# Side-chain edits in a minibinder against a Streptomyces Immunity protein 35 domain

The binder covered a surface made largely of loops and a short helical stretch on an Immunity protein 35 domain-containing protein from Streptomyces. The site offered phenylalanines for nonpolar packing, arginines for charge pairing and backbone groups for hydrogen bonding.

Target sequence: MISQNDAFDAARTFLAGTEAGRTYTIVLQPELSTEHPIAWLVRFDSQEHLDTGDFTKAPFTRLVVVPKNGSAAHFPPSHLPVAEYLDRVARGEWPPNKA

Starting 87-residue minibinder: LKFAKKYLKMIENDIKNKKFSKKELSKIKKIKILMEKFVKNVPPEEEPYQSEDFLEHKNVIIKLLKKIIKSGFKKYQPILDEFLKLQ

Predicted starting complex, target first:
């Protein structure tokens, strides 16, 4: 559906509206970004962390999920590895059952 | 995080009382900032937190805590123990 370059554009637009985008100078990392069957996984960091090596200047969340079907870019849930989250979405098992 | 809020107060008091060399102070301030990020960004302890970014932040704070404890600040061992219990 959407290309990797489209995903980077969507991730940049999404991040601009977040606290991370307001706090940090956002740098997308294409070389660290990966692909899942249903989504592009866009890694990012702050220029502040990259310049200094100081992890106190890194954003807490540094990954954006961009669904290939054109659905909204979003941060993955914090309680699962991202691959597990996306596998559940791909199987139609998200949101989780009550159990 | 209940433990994080409690121990942040202890760290703030230790910084205020100037108990550290310049290099130690730099590490302690980094520990404080990272703990504040945990309080701000980690929801209540109802759910285990397994995301890769959470684990990376936890590992960085664990490394810093080990260094400051090794330099003589054993009072921070309980903080390290709490972070080691997190997944």
């Amino acid at each position: 559906m959407i290309s990797q370059n489209d995903a980077f554009d969507a991730a940049r637009t999404f991040l601009a509206g977040t606290e991370a985008g307001r706090t940090y100078t956002i740098v997308l990392q294409p070389e660290l970004s990966t692909e899942h069957p249903i989504a592009w996984l866009v890694r990012f960091d702050s220029q502040e962390h990259l310049d200094t090596g100081d992890f106190t200047k890194a954003p807490f969340t540094r990954l954006v999920v961009v669904p290939k079907n054109g659905s909204a870019a979003h941060f993955p849930p914090s309680h699962l590895p991202v691959a597990e989250y996306l596998d559940r979405v791909a199987r139609g098992e998200w949101p989780p059952n009550k159990a | 995080l209940k433990f994080a809020k409690k121990y942040l107060k202890m760290i703030e008091n230790d910084i205020k009382n100037k108990k550290f060399s310049k290099k130690e102070l730099s590490k302690i301030k980094k520990i404080k900032i990272l703990m504040e990020k945990f309080v701000k960004n980690v929801p209540p302890e109802e759910e285990p937190y397994q995301s890769e970014d959470f684990l990376e932040h936890k590992n960085v704070i664990i490394k810093l805590l080990k260094k400051i404890i090794k330099s003589g600040f054993k009072k921070y061992q309980p903080i390290l123990d709490e972070f080691l219990k997190l997944q």

The binder's second helix lay against target Phe55, Thr56 and Phe60, the following loop ran beside target Ser78, and the third helix reached target Arg43 and Arg62. All structures and effects on binding were computed from a model's assessment of the interface, and none was measured. Each design was made from, and compared with, the best so far, called the parent; its edits were kept only if the modelled interaction became stronger.

## 1. I33L + S51A

Binder Ile33 rested on target Thr56, while Ser51, in the binder's loop, shared a backbone hydrogen bond with target Ser78. The modelled interaction was essentially unchanged. Both replacements preserved these contacts, as expected of a similar hydrocarbon and a bond needing no side chain. Elsewhere, binder Glu46 gained contact with target Pro77 and His79, but binder Asp53 lost its salt bridge to target Arg62.

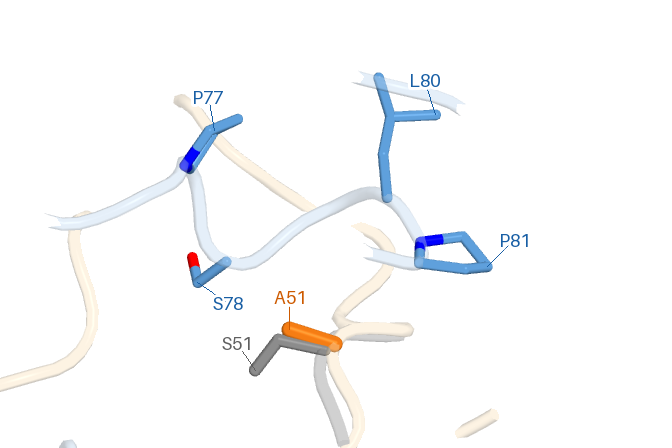
S51A beside target Ser78 and Leu80, with the old side chain gray, the new one orange and target residues blue. In every panel, a dashed line is a polar contact in that particular model; the discussion ignores those that don't recur across predictions.

## 2. F38M + E52R

Binder Phe38 touched target Phe60, and binder Glu52 met target Pro81 and the Val82 backbone. The modelled interaction grew stronger, making this design the parent. Met38 retained the Phe60 contact, perhaps fitting more flexibly. Arg52 sat near the like-charged target Arg43, which did not explain the gain.

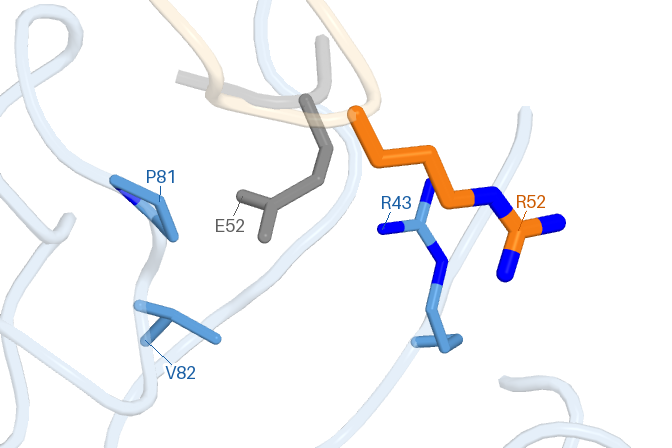
E52R with target Arg43, Pro81 and Val82.

## 3. L34H + V42Q

Binder Leu34 lay against target Phe55 and Thr56, and binder Val42 against target Phe60. Replacing them made the modelled interaction much weaker, and the binder could not be placed reliably. Both edits brought polar groups to a largely nonpolar patch, a plausible cause.

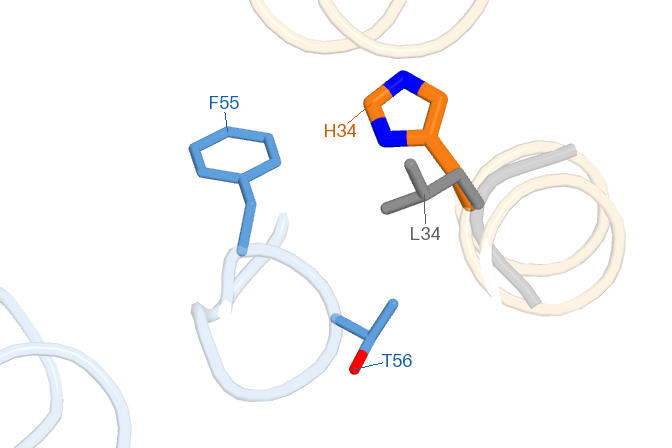
L34H overlaid on the parent's pose, beside target Phe55 and Thr56.

## 4. K37Y + S51A

Binder Lys37 hydrogen-bonded to target Tyr24 and the backbone of Thr56 and Ala58; binder Ser51 touched target Ser78. A much weaker modelled interaction followed, with no dependable arrangement. Since S51A had been tolerated earlier, the likelier cause was tyrosine's inability to reproduce lysine's hydrogen bonds.

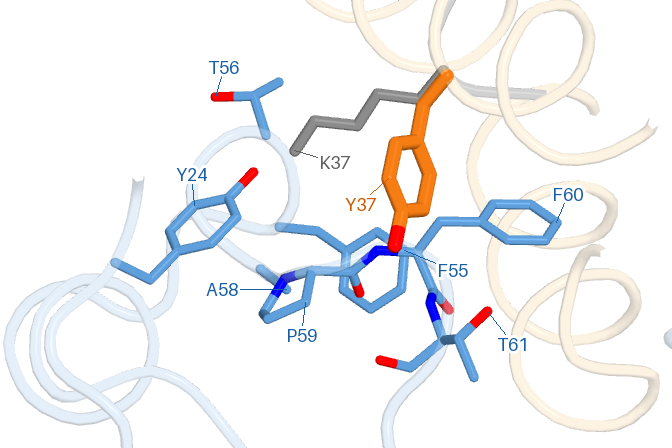
K37Y overlaid on the parent's pose, near target Tyr24, Thr56 and Ala58.

## 5. M38K + D53Y

Binder Met38 contacted target Phe60, while binder Asp53 formed salt bridges with target Arg43 and Arg62. The modelled interaction weakened sharply, leaving the new contacts uncertain. Removing the arginines' acidic partner and putting a charge on the nonpolar patch could both have contributed.

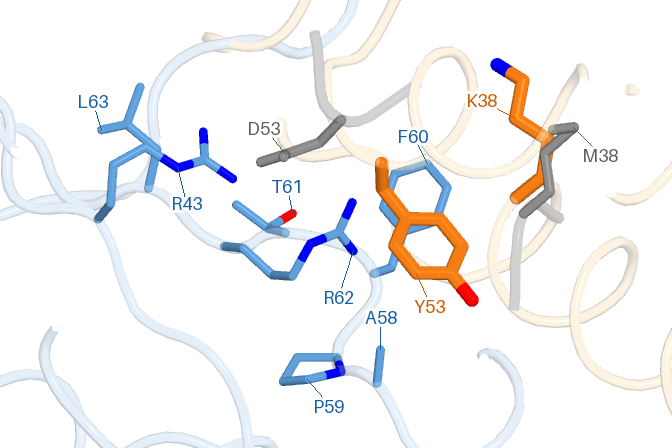
M38K + D53Y overlaid on the parent's pose, with target Arg43, Phe60 and Arg62.

## 6. M38F + S51R

Binder Met38 and Ser51 met target Phe60 and Ser78, respectively. This pair gave a weaker modelled interaction. Both contacts survived, and Arg51 also reached target Pro76, while binder Lys37 traded its hydrogen bond with target Tyr24 for one to the Phe55 backbone. That shift or arginine's bulk may have mattered.

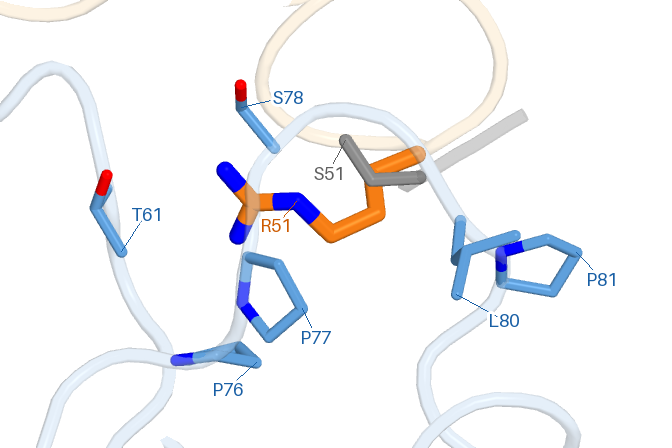
S51R near target Pro76 and Ser78.

## 7. Y49H + H57T

In the binder's loop, Tyr49 leaned on target His79; in its third helix, His57 touched target Phe55 and Phe60. The modelled interaction became stronger, and both edits entered the parent. His49 had no persistent partner, whereas Thr57 still met both rings. The smaller threonine possibly fitted better, although neither edit was tested alone.

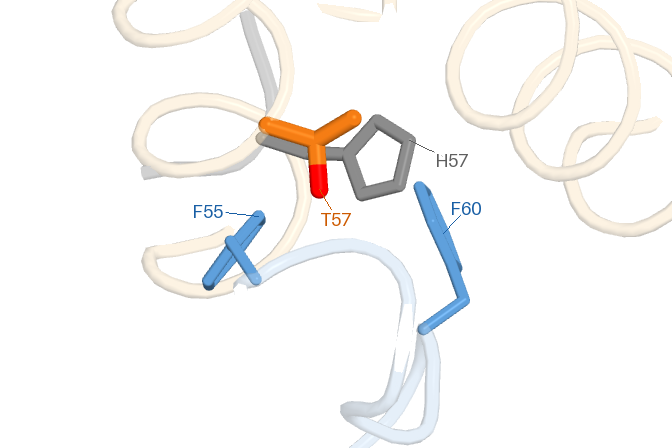
H57T beside target Phe55 and Phe60.

## 8. L34S + D53Q

Binder Leu34 sat against target Phe55 and Thr56, and binder Asp53 paired with target Arg43 and Arg62. The modelled interaction was far weaker, and no convincing complex emerged. Serine probably offered too little nonpolar surface, and glutamine lacked the charge for salt bridges.

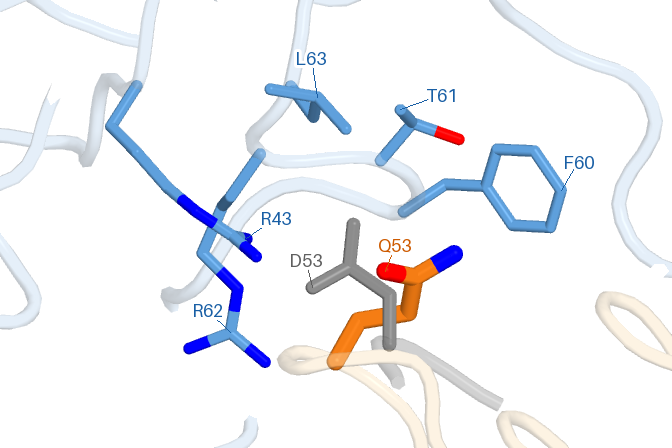
D53Q with target Arg43 and Arg62.

## 9. L34D + T57L

Binder Leu34 and Thr57 shared target Phe55, also touching target Thr56 and Phe60, respectively. These edits greatly weakened the modelled interaction and left the binder's position unresolved. Burying aspartate beside an aromatic ring was probably costly, and Leu57 may have added crowding.

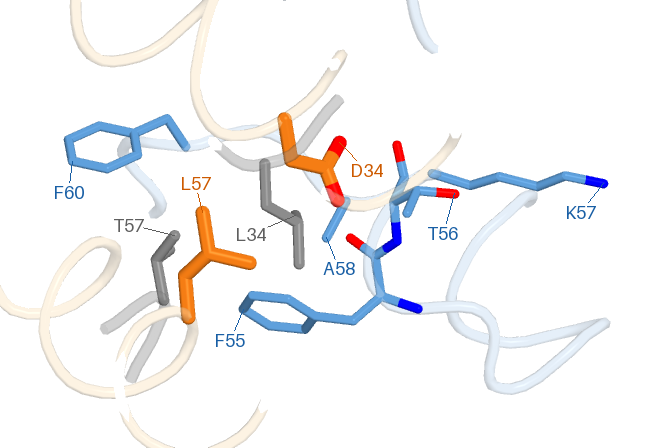
L34D + T57L overlaid on the parent's pose, with target Phe55, Thr56 and Phe60.

## 10. I33Q + E56L

Binder Ile33 touched target Thr56, while binder Glu56 lay on target Phe55 and formed a salt bridge with Arg62. The result was a much weaker modelled interaction of uncertain geometry. Leucine could not maintain the charge pair, a likely cost alongside the added polarity of Gln33.

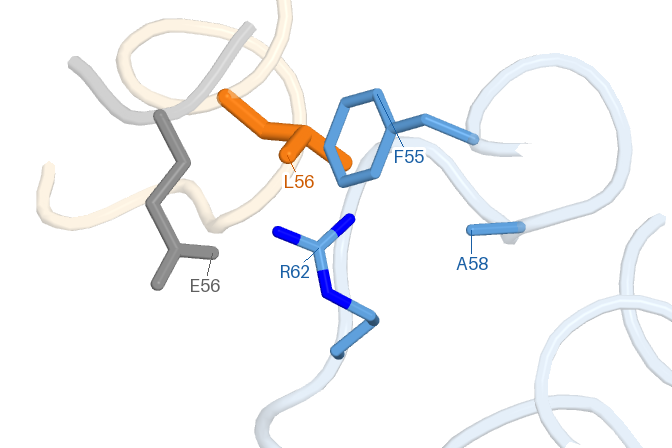
E56L overlaid on the parent's pose, near target Phe55 and Arg62.

## 11. K30H + E56Q

Binder Lys30 rested on target Thr56, and binder Glu56 engaged target Phe55 and Arg62. The modelled interaction became far weaker, without a trustworthy placement. Glutamine resembles glutamate but is neutral, suggesting that charge mattered, though His30 could have shared responsibility.

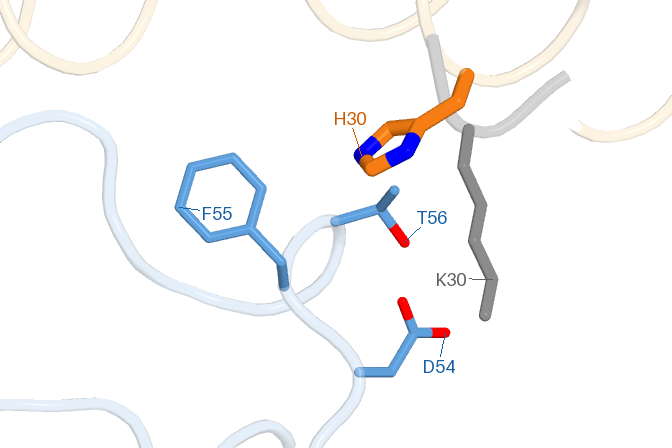
K30H beside target Asp54, Phe55 and Thr56.

## 12. L34T + F54W

Binder Leu34 contacted target Phe55 and Thr56, and binder Phe54 met target Phe60. The modelled interaction weakened greatly. Trp54 still reached Phe60, but Thr34 lost Phe55 and only grazed Thr56, suggesting that it was too short to replace leucine.

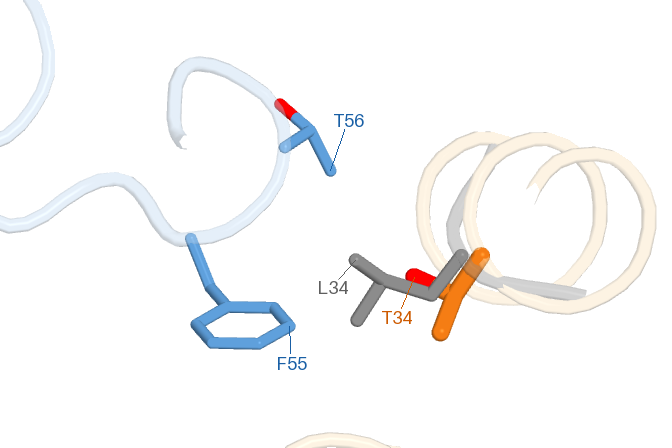
L34T with target Phe55 and Thr56.

## 13. I33T + S51A

Binder Ile33 and Ser51 lay against target Thr56 and Ser78, respectively. Here the modelled interaction was much weaker. Thr33 kept its contact, but Ala51 merely brushed Ser78, and binder Gln50 lost target Leu80. Given the earlier tolerance of S51A, reduced hydrophobicity at position 33 may have compounded a looser loop.

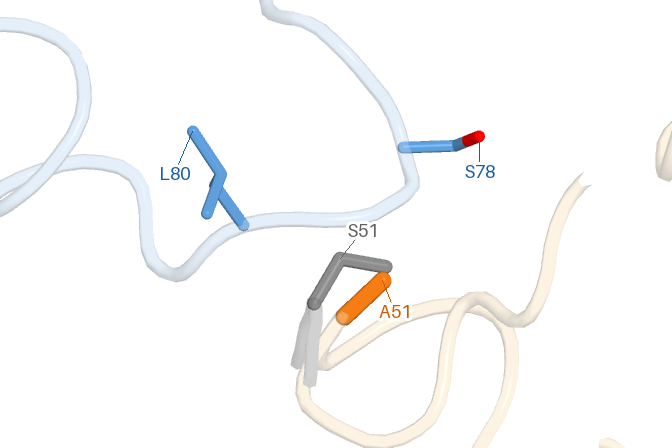
S51A near target Ser78 and Leu80.

## 14. L34F + M38F

On the binder's second helix, Leu34 met target Phe55 and Thr56, and Met38 met target Phe60. The substitutions produced a far weaker modelled interaction with no reliable structure. Phe38 had been accommodated before, so the bulky ring at position 34 was the likelier obstacle.

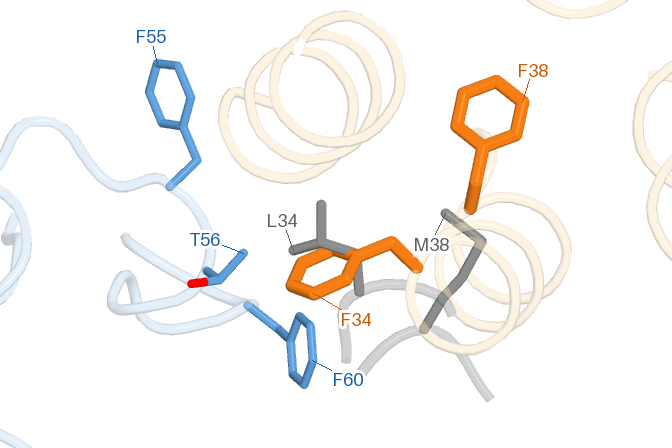
L34F + M38F with target Phe55, Thr56 and Phe60.

## 15. R52E + T57M

Binder Arg52 stood near target Arg43, and binder Thr57 touched target Phe55 and Phe60. The modelled interaction got weaker. Glu52 found no lasting partner and Met57 kept both rings, while binder Met38 and Asp53 lost contact with target Phe60 and Thr61, respectively. The longer Met57 may have displaced its neighbors.

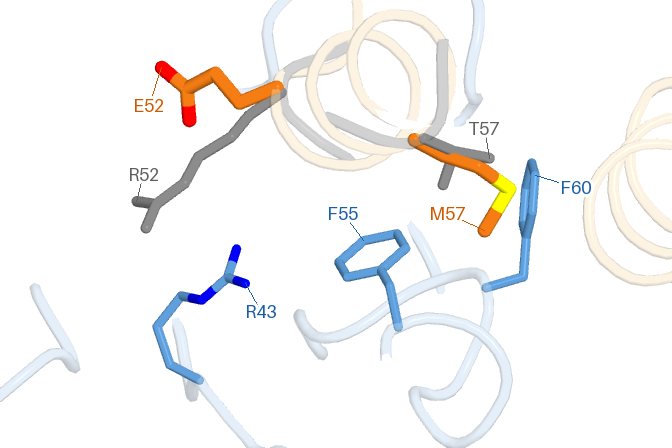
R52E + T57M with target Arg43, Phe55 and Phe60.

## 16. R52Q + D53Q

Binder Arg52 lay close to target Arg43, and binder Asp53 bridged target Arg43 and Arg62. Neutralizing both weakened the modelled interaction. Gln52 hydrogen-bonded to Arg43, but Gln53 only rested against target Phe60 and Thr61, and binder Met38 and Phe54 lost Phe60. The missing salt bridges and packing probably outweighed the new bond.

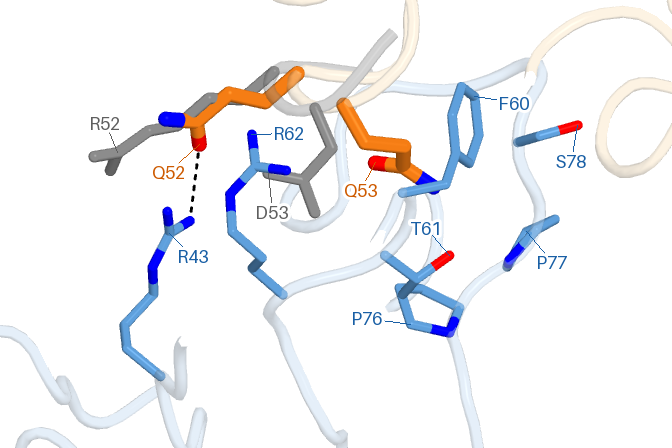
R52Q + D53Q near target Arg43, Phe60, Thr61 and Arg62.

## 17. E46N + F54K

Binder Glu46 hydrogen-bonded to target Ser78 and touched His79, while binder Phe54 lay on target Phe60. The modelled interaction turned much weaker, and contacts could not be assigned. Exchanging an aromatic ring for charged lysine was a plausible cause, as was shortening the loop side chain.

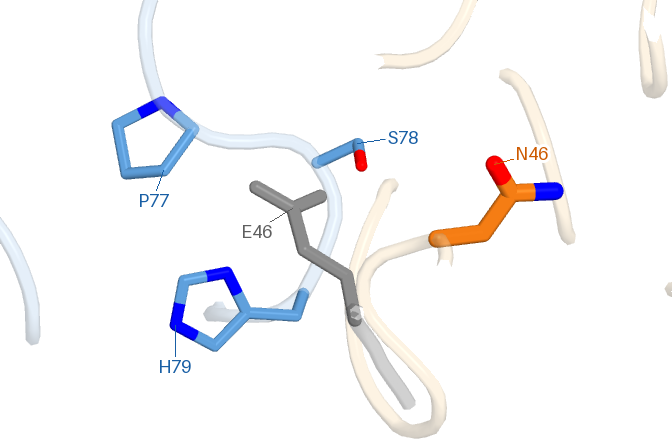
E46N overlaid on the parent's pose, beside target Ser78 and His79.

## 18. L34S + V60L

Binder Leu34 and Val60 both touched target Phe55, with Leu34 also meeting target Thr56. A far weaker modelled interaction resulted. Leu60 retained Phe55, but Ser34 only skimmed Thr56, again implicating lost packing at position 34.

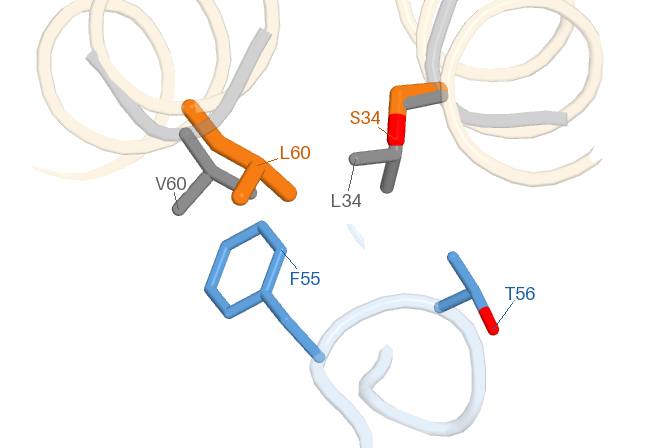
L34S + V60L with target Phe55 and Thr56.

## 19. A4L + K58V

Neither Ala4, in the binder's first helix, nor Lys58, in its third, consistently touched the target. The modelled interaction strengthened, and this design became the parent. The new residues also lacked steady target partners, and binder Glu46 lost target Ser78 and His79. The contacts did not explain the gain; altered packing within the binder was one possibility.

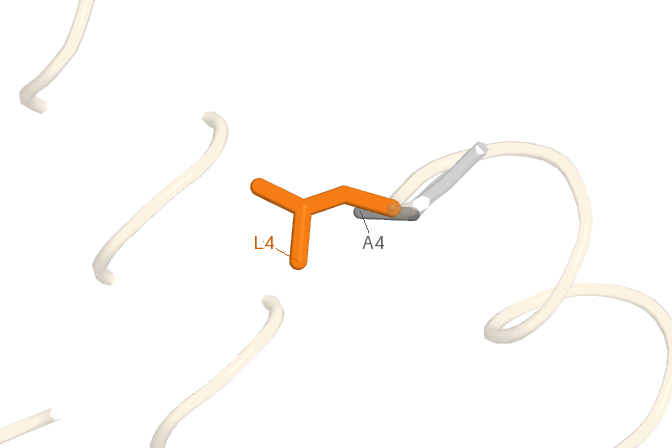
A4L, with no target residue close enough to be drawn.

## What the predictions favored

The best design was design 19, carrying A4L + F38M + Y49H + E52R + H57T + K58V. Its modelled interaction was much stronger than the starting design's, and its interface was confidently predicted.

Final sequence: LKFLKKYLKMIENDIKNKKFSKKELSKIKKIKILMEKMVKNVPPEEEPHQSRDFLETVNVIIKLLKKIIKSGFKKYQPILDEFLKLQ

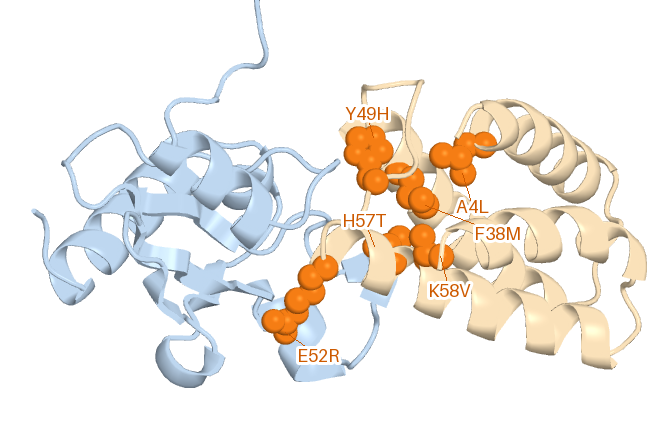
The final complex, with the target pale blue, the binder pale orange and side chains that differ from the start as orange spheres.

Because edits came in pairs, individual preferences remained inferences. The predictions favored nonpolar cover for target Phe55, Thr56 and Phe60, supplied by binder Ile33, Leu34, Met38, Val42, Phe54 and Val60, with a compact threonine at 57. They also favored acidic binder Asp53 between target Arg43 and Arg62, binder Glu56 beside Arg62, and binder Lys37 donating hydrogen bonds to target Tyr24 and nearby backbone. Binder Gln50 and Ser51 held target Ser78 through backbone hydrogen bonds, and in the final model binder His49 engaged target Ser78 and His79.

The predictions argued against polar, charged or aromatic replacements for binder Leu34, removal of charge at positions 37, 53 or 56, lysine at 38 or 54, and longer aliphatic side chains at 57.